The target was a JAB domain-containing protein from Bacteroidota.

Target sequence: MSEEEIELFNRIKSSGGPGRNRGNIIGFYPSDEFLRTLTIEYKAEFASIFTMGINTHYLWVGTIDSILLPATLNDNHEILIKHTHPKGTPQPSHFDINWLIQAQENGSPQIKSMILPIGIDRISFDINTPCI

Starting nanobody, numbered sequentially along the chain: QVQLVESGGGSVQAGGSLRLSCAASGSLSSFFGVAWFRQAPGKGREGVAVIDFVIYYADAVKGRFTISQDNAKNTLYLQMNSLKPEDTAMYYCAADDEFKEYRDRFSLGLFDYWGQGTQVTVSS

Backbone model:
């Protein structure tokens, strides 16, 4: 992990954990390793979200089985770059698919996103990917 | 290392169609971005179409070309319709395995892996 990632990891630990259902501005693009490390430590889904126009990275946190992302993208074109699956499932959940469908219905240009399953390589999905 | 191999190039008369394919030795679904570029004789390499989290087309090909990715077949496609002589070029497949914060999606520096190209020739 980078020095920025180590510093953020320690700040989360000092705060008693990563919080929940809120995007924290983190000032950098988080690596796959960092998200996997958080996922193992806190047994929860983590997501990297990027707001295009302002070039801002957000870290979101969910539960072990789900992540409650923003229900409506703001006008800044939020992109769900990647999110982790603590149980190692490579398929998107129905929540993952529904999020992407909802984003497109709300005008997002996003057509695909990435899953980081613990223990296996990352994989992309779109609205047509079979879900679990 | 990942290898990309293009196919489907050839000669066609103006108004015709071609479909280019790009096969990858690694999984295309693990790349953040995949793209087609082209290079006409005596010119620089230019972007044609990109899939990252969004699809982008060069203005010169909008409405005529369609980029698509089939993860089950591990193949990137470029459907080229209504071909013009100015579409004559070597066409290259490219892939990017890291997200990069760029405003220009067609920057050559975004792409880590490149194929050797397939020639498309459009005659009048």
């Amino acid at each position: 992990m980078s020095e920025e990632e180590i510093e953020l990891f320690n700040r989360i630990k000092s705060s008693g954990g990563p919080g929940r259902n809120r995007g924290n501005i983190i000032g950098f693009y988080p690596s796959d390793e960092f998200l996997r490390t958080l996922t193992i430590e806190y047994k929860a889904e983590f997501a990297s979200i990027f707001t295009m126009g302002i070039n801002t990275h957000y870290l979101w946190v969910g539960t072990i089985d789900s992540i409650l992302l923003p229900a409506t993208l703001n006008d800044n074109h939020e992109i769900l770059i990647k999110h982790t699956h603590p149980k190692g499932t490579p398929q998107p959940s129905h929540f993952d698919i529904n999020w992407l469908i909802q984003a497109q219905e709300n005008g997002s240009p996003q057509i695909k996103s990435m899953i980081l399953p613990i223990g296996i390589d990352r994989i992309s999905f779109d609205i047509n990917t079979p879900c679990i | 290392q990942v290898q990309l191999v293009e196919s489907g190039g050839g000669s066609v008369q103006a108004g015709g169609s071609l479909r280019l394919s790009c096969a990858a030795s690694g999984s295309l679904s693990s790349f953040f971005g995949v793209a087609w570029f082209r290079q006409a004789p005596g010119k620089g390499r230019e972007g044609v179409a990109v899939i990252d989290f969004v699809i982008y087309y060069a203005d010169a090909v909008k409405g005529r070309f369609t980029i698509s990715q089939d993860n089950a077949k591990n193949t990137l496609y470029l459907q080229m319709n209504s071909l013009k002589p100015e579409d004559t070029a070597m066409y290259y497949c490219a892939a990017d395995d890291e997200f990069k914060e760029y405003r220009d999606r067609f920057s050559l520096g975004l792409f880590d892996y490149w194929g050797q190209g397939t020639q498309v020739t459009v005659s009048s």

Every structure and binding outcome here was predicted by computation, and none was measured.

Candidate 1 was Ile51Trp + Val54Leu, in the binder's CDR2. Ile51 had grazed target Ile111 and Lys112, while Val54 rested on target Pro109. The modelled interaction got weaker, and the starting design remained the incumbent. Trp51 pressed against Ile111 and Lys112 and Leu54 kept the Pro109 contact, but binder Phe53 left target Met114 and framework Asn71 lost its hydrogen bond to target Ser124. The added bulk may have shifted how the binder sat.

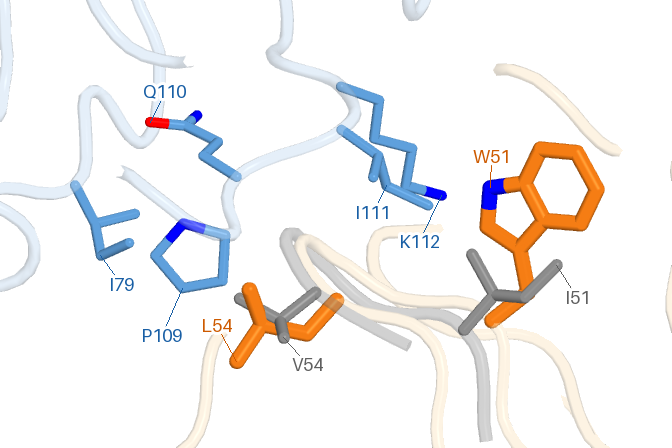
Ile51Trp + Val54Leu near target Pro109, Ile111 and Lys112, with old side chains gray, new ones orange and target residues blue. These views use one predicted model apiece and draw its polar contacts as dashes; the text counts only contacts that most of the models share.

Candidate 2, Phe32Arg + Tyr56Ser + Arg103Met, changed all three CDRs. Phe32 in CDR1 had lain against target Ile81, Met114 and Arg122, whereas Tyr56 and Arg103 only brushed target Met52 and Asn55, respectively. Computed binding went down. Arg32 kept a backbone hydrogen bond to target Lys112 but none of the ring's packing, and the other new residues made no stable contact. A positive charge probably sat poorly near the target's Lys82 and Arg122.

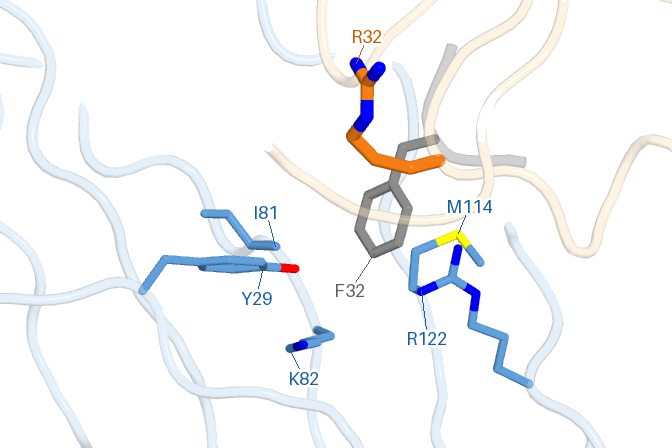
Phe32Arg among target Ile81, Lys82, Met114 and Arg122.

Candidate 3 carried Phe31Tyr + Arg105Lys. The backbone of Phe31 in CDR1 had hydrogen-bonded to target Lys112, and Arg105 in CDR3 had skimmed target Met52. Predicted affinity was essentially unchanged, so the incumbent stayed. Tyr31 preserved the bond, and Lys105 had no lasting partner. Both substitutions were conservative and involved side chains with little target contact, which may explain the tolerance.

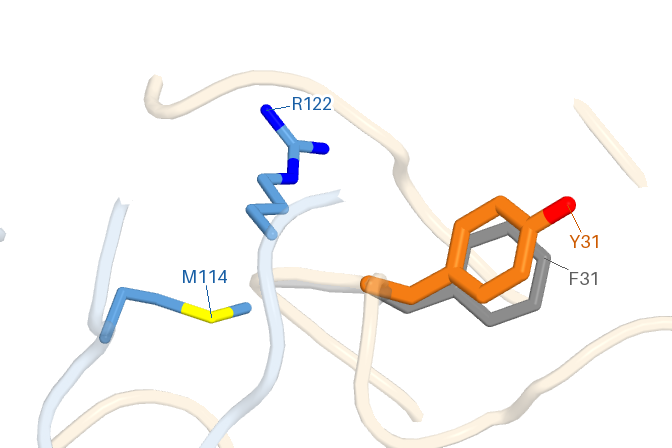
Phe31Tyr beside target Met114 and Arg122.

Candidate 4, Phe32Pro + Phe53Leu, replaced two rings that shared target Ile81 and Met114. Phe32 had also touched target Arg122, and Phe53 in CDR2 had covered target Ile79, Lys112 and Ser113. The pair was expected to reduce affinity. Pro32 retained only Arg122, Leu53 lost Ser113 and Met114, and binder Phe99 came away from target Phe50 and His57. Thinner coverage of the hydrophobic patch was a plausible cause, as was the loss of position 32's backbone bond to Lys112.

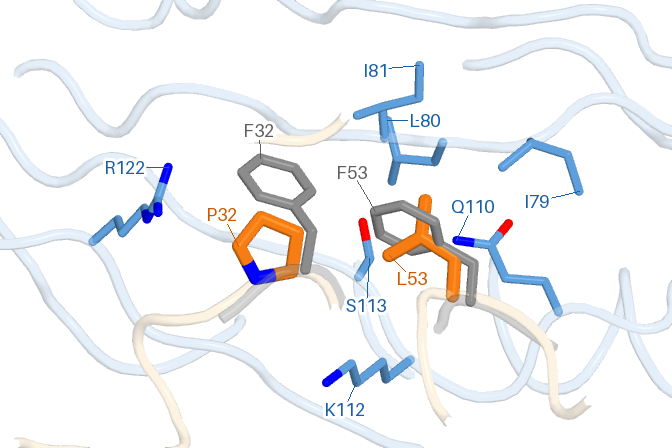
Phe32Pro + Phe53Leu with target Ile79, Ile81, Lys112 and Arg122.

Candidate 5 introduced Ser29Tyr + Ser30Gln into CDR1, where the serines had used their backbones to bond with target Ser124 and Arg122, respectively. Computed binding fell. Those bonds survived, Tyr29 leaned on target Ile123, and Gln30 hydrogen-bonded to target Asp121. However, binder Phe53 lost target Met114 and binder Phe99 lost target His57, suggesting that the local gains came at the cost of fit elsewhere.

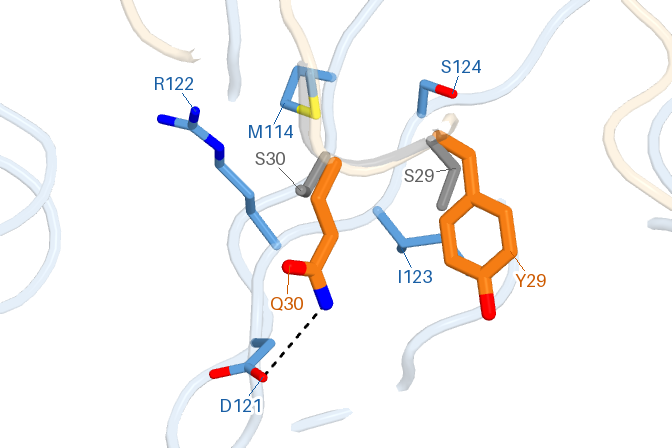
Ser29Tyr + Ser30Gln along target Asp121, Arg122, Ile123 and Ser124.

Candidate 6 combined Phe31Tyr + Ile51Ala. Phe31 had made its backbone bond to target Lys112, and Ile51 had lightly touched that lysine and target Ile111. The result was a weaker modelled interaction. Tyr31 lacked the bond, Ala51 only grazed Lys112, and binder Phe53 slipped off target Met114. Since Phe31Tyr had been tolerated in candidate 3, suspicion fell on Ile51Ala, which perhaps removed support for CDR2.

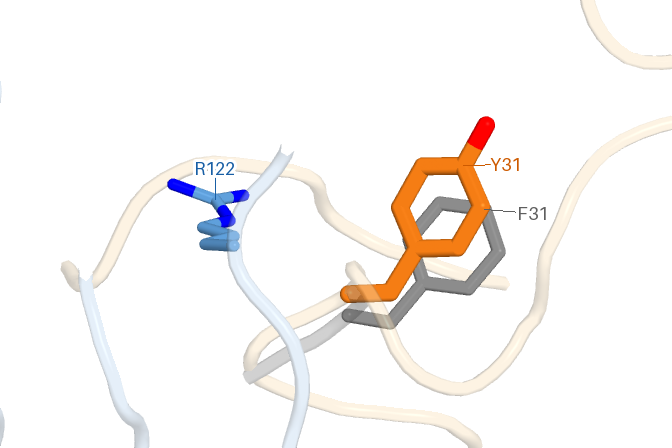
Phe31Tyr next to target Arg122.

Candidate 7 was Ser29Ile + Phe53Tyr + Val54Ile. Ser29 had paired with target Ser124, Phe53 had spanned the patch around target Ile81, and Val54 had met target Pro109. Together the mutations were expected to lower affinity. Ile29 added packing against target Ile123 and Ser124, and Ile54 held Pro109. Tyr53 kept its backbone bond to target Ile111, but its ring reached only target Ile79. It seemed poorly seated in this combination, though no single mutation could be blamed.

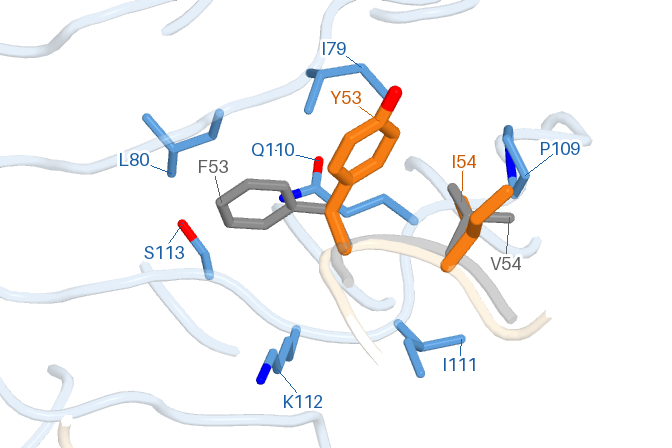
Phe53Tyr + Val54Ile near target Ile79, Pro109 and Ile111.

In candidate 8, Phe31Pro + Phe53Val altered a residue bonded to target Lys112 and the ring lying across target Ile81, Ser113 and Met114. The modelled interaction weakened. Val53 still touched Ile81 but missed Ser113 and Met114. Binder positions 31 and 32 lost their backbone bonds to Lys112, and binder Ser29 lost its pairing with target Ser124. Proline may have distorted CDR1, and new hydrogen bonds from binder Ser30 and Gln69 apparently did not compensate.

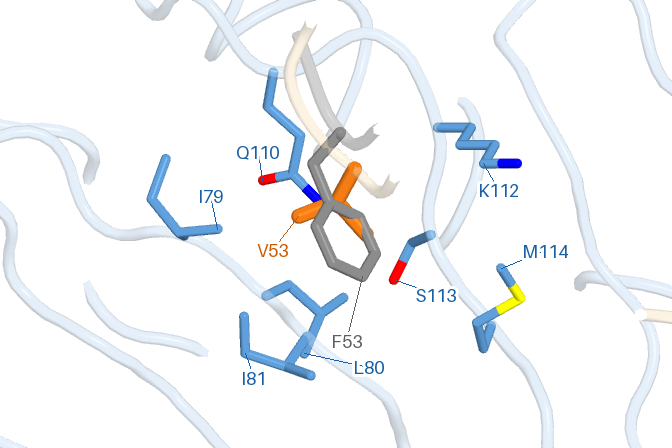
Phe53Val with target Ile79, Ile81, Ser113 and Met114.

Candidate 9 brought together Phe32Tyr + Asp52Gly + Phe53Tyr. Both phenylalanines had contacted target Ile81 and Met114, while Asp52 had skirted target Ile111 and Lys112. Computed binding went up, and this became the incumbent. Tyr32 hydrogen-bonded to target Asp32 and Lys82, and Tyr53 bonded to the backbone of Ile81 while retaining most of the old packing. In CDR3, Tyr102 settled onto target Phe50, Met52 and Ile79 as Phe99 left target Phe50 and His57. The hydroxyls plausibly satisfied polar groups bordering the hydrophobic patch. Gly52 may have let Tyr53 sit better than in candidate 7, but the contributions were not separated.

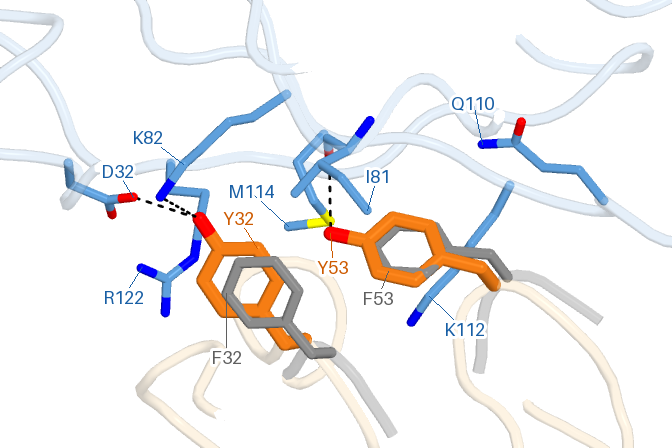
Binder Phe32Tyr + Phe53Tyr among target Asp32, Ile81, Lys82 and Met114.

Candidate 10 applied Phe31Leu + Tyr32Trp to the new incumbent, in which Phe31 bonded to target Lys112 and Tyr32 to target Asp32 and Lys82. A reduction in affinity was predicted. Leu31 kept the backbone bond. Trp32 lay against target Ile81, Ser113 and Met114 without tyrosine's side-chain hydrogen bonds, and binder Tyr53 lost its hold on Ile81 and Ser113. The larger indole appeared to compete with Tyr53 for that surface.

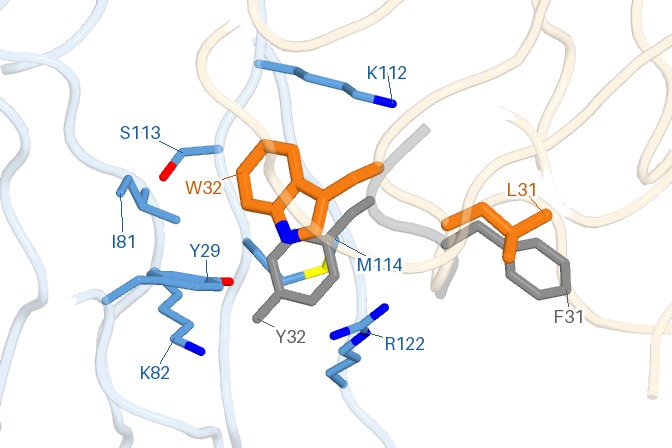
Phe31Leu + Tyr32Trp near target Ile81, Lys82, Ser113 and Met114.

Candidate 11, Phe31Met + Tyr32Asn, changed the same pair, with its backbone bonds to target Lys112 and its tyrosine ring against target Lys82, Met114 and Arg122. Binding went down in the model. The backbone bonds persisted and Asn32 hydrogen-bonded to Arg122, but the ring's contacts vanished, along with a salt bridge between binder Asp97 and Arg122. A neutral amide probably offered too little in exchange.

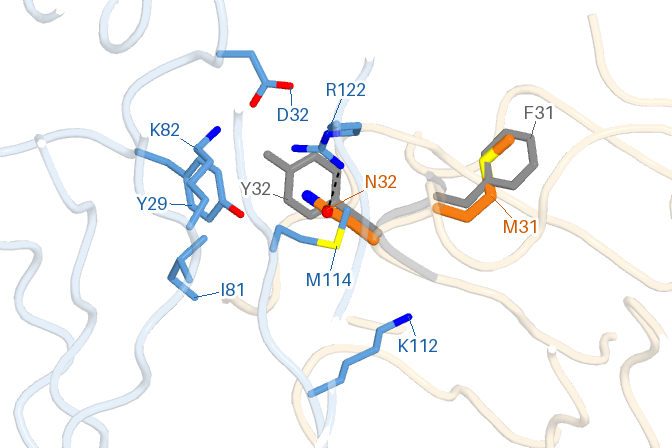
Phe31Met + Tyr32Asn with target Lys82, Lys112, Met114 and Arg122.

Candidate 12 was Ser29Lys + Tyr32Arg. Ser29 had been paired backbone to backbone with target Ser124, and Tyr32 had rested against target Lys82 and Arg122. The modelled interaction got far weaker. Lys29 kept only part of the bonding to Ser124, Arg32 placed its positive charge close to both basic residues, and binder Phe99 lost target Tyr29. Repulsion was the likely explanation, consistent with candidate 2, although arginine was never tested alone.

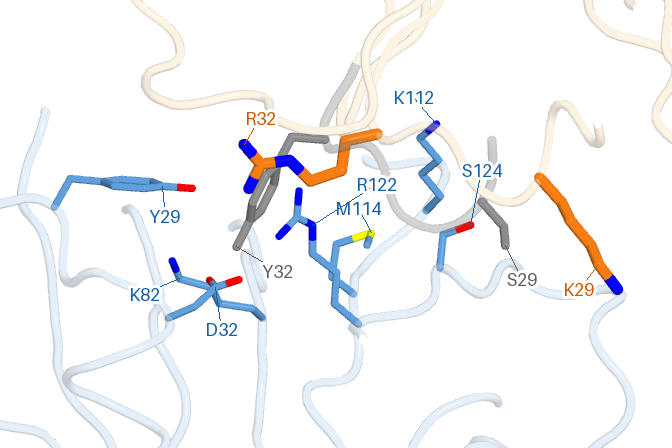
Ser29Lys + Tyr32Arg near target Lys82, Arg122 and Ser124.

Candidate 13 carried Phe31Ile + Gly52Arg. Phe31 had bonded through its backbone to target Lys112, which Gly52 only brushed. These mutations were expected to reduce affinity. Ile31 lost that bond and Arg52 gained no firm contact. Binder Tyr32 also lost its bond to target Lys82, and binder Tyr102 left target Phe50 and Ile79. Either branching at position 31 or a long cationic side chain near Lys112 could have unsettled the loops.

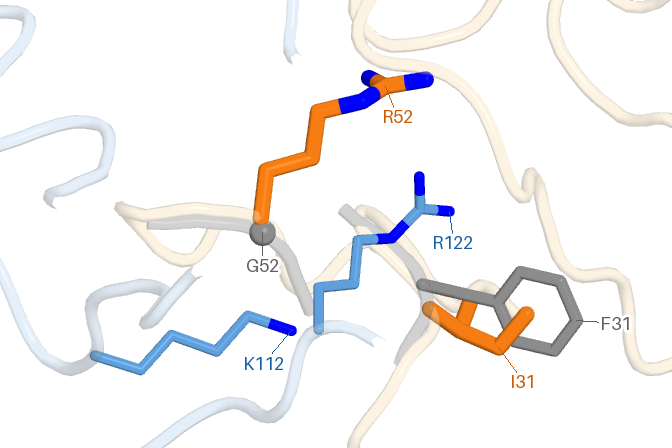
Phe31Ile + Gly52Arg beside target Lys112 and Arg122.

Candidate 14, Tyr32Ala + Tyr53Gly, exchanged the tyrosines that together covered target Ile79, Ile81, Lys82, Ser113, Met114 and Arg122. Computed binding dropped sharply. Ala32 made only glancing contacts, Gly53 retained just the backbone bond to target Ile111, and binder Asp97 lost its salt bridge to Arg122. Removing both side chains presumably left the central patch bare, with little to replace their packing or hydrogen bonds.

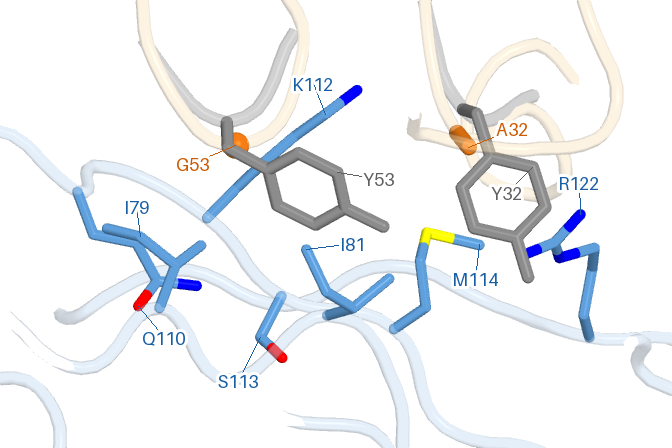
Tyr32Ala + Tyr53Gly with target Ile79, Ile81, Met114 and Arg122.

Candidate 15 introduced Tyr32Asp + Ile55Val. Tyr32 had bonded to target Asp32 and Lys82 and lain against target Met114 and Arg122, while Ile55 in CDR2 touched target Ile111. The modelled interaction got stronger, making this the incumbent. The binder's new Asp32 formed a salt bridge with Arg122 as binder Asp97 lost its own, and Val55 stayed on Ile111. Binder Tyr53 gained packing against target Lys112 but gave up target Ile79 and its bond to target Ile81, and binder Glu98 bonded to the backbone of target Asp32. Charge complementarity seemed the best explanation, given the results with asparagine and arginine at position 32, though Val55 may have contributed.

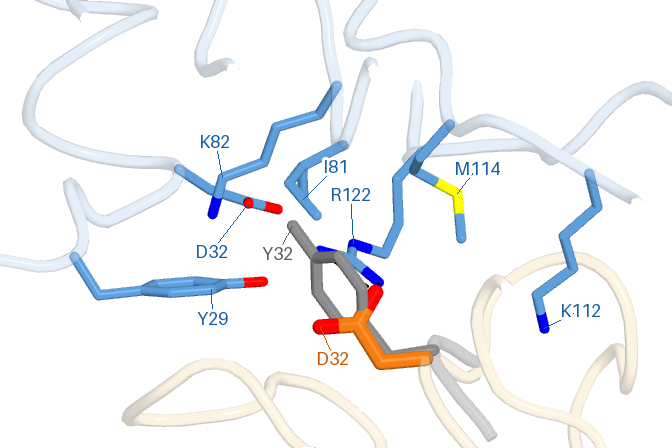
Binder Tyr32Asp among target Asp32, Lys82, Lys112 and Arg122.

Candidate 16 was Gly33Ala + Asp97Leu. Gly33 in CDR1 had made no consistent contact, and Asp97 in CDR3 still bonded through its backbone to target Arg122. The pair was expected to enhance affinity and was carried forward. Ala33 grazed target Lys112, Leu97 kept the backbone bond, and binder Tyr102 lost target Ile79. These contacts did not explain the gain.

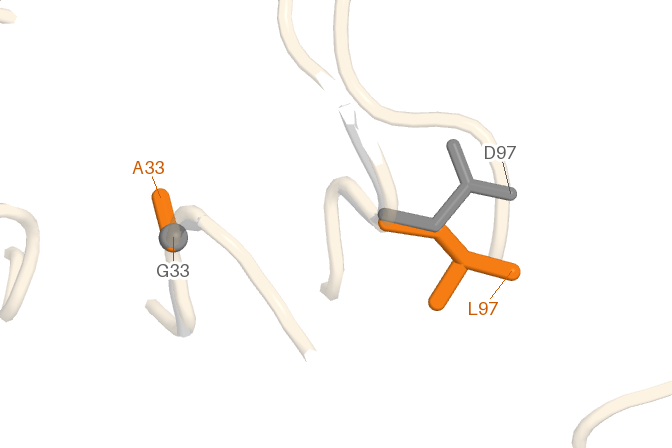
Gly33Ala + Asp97Leu, with no target residue near enough to be drawn.

Candidate 16 was the best design overall, with a confidently predicted interface and computed binding far above that of the start. It differed from the starting nanobody by Phe32Asp + Gly33Ala + Asp52Gly + Phe53Tyr + Ile55Val + Asp97Leu.

Final sequence: QVQLVESGGGSVQAGGSLRLSCAASGSLSSFDAVAWFRQAPGKGREGVAVIGYVVYYADAVKGRFTISQDNAKNTLYLQMNSLKPEDTAMYYCAADLEFKEYRDRFSLGLFDYWGQGTQVTVSS

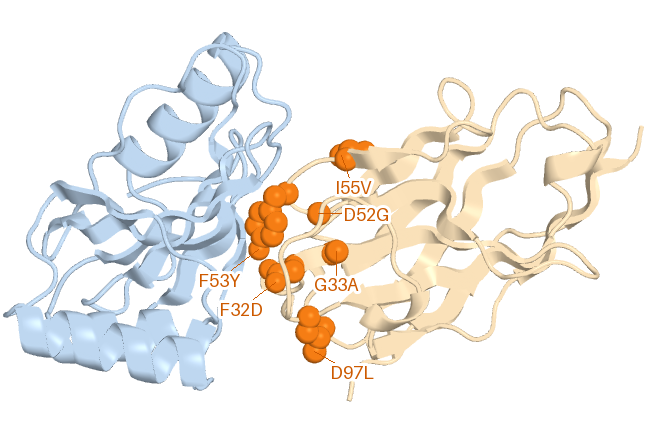
The whole final complex, with the target pale blue, the binder pale orange and side chains that differ from the start as orange spheres.

The predictions favored a binder held by backbone hydrogen bonds: position 29 to target Ser124, positions 30 and 97 to target Arg122, positions 31 and 32 to target Lys112, and position 53 to target Ile111. On that frame, they favored aspartate at binder position 32, facing Arg122, and an aromatic ring at 53 over target Ile81, Ser113 and Met114, best as tyrosine alongside Gly52. Compact valines at binder positions 54 and 55 suited target Pro109 and Ile111, while the rings of binder Phe99 and Tyr102 covered the surface around target Tyr29 and Phe50. Binder Ala33 and Leu97 were favored together, for reasons that remained unclear.

The predictions disfavored binders with arginine or tryptophan at 32, proline at 31 or 32, a nonaromatic residue at 53, or bulkier replacements for the serines at 29 and 30. Because every candidate carried several mutations, these preferences were inferred from combinations. Across them, added contacts at a mutated site often failed to raise computed binding when the ring at position 53 lost its packing against target Ile81 or Met114.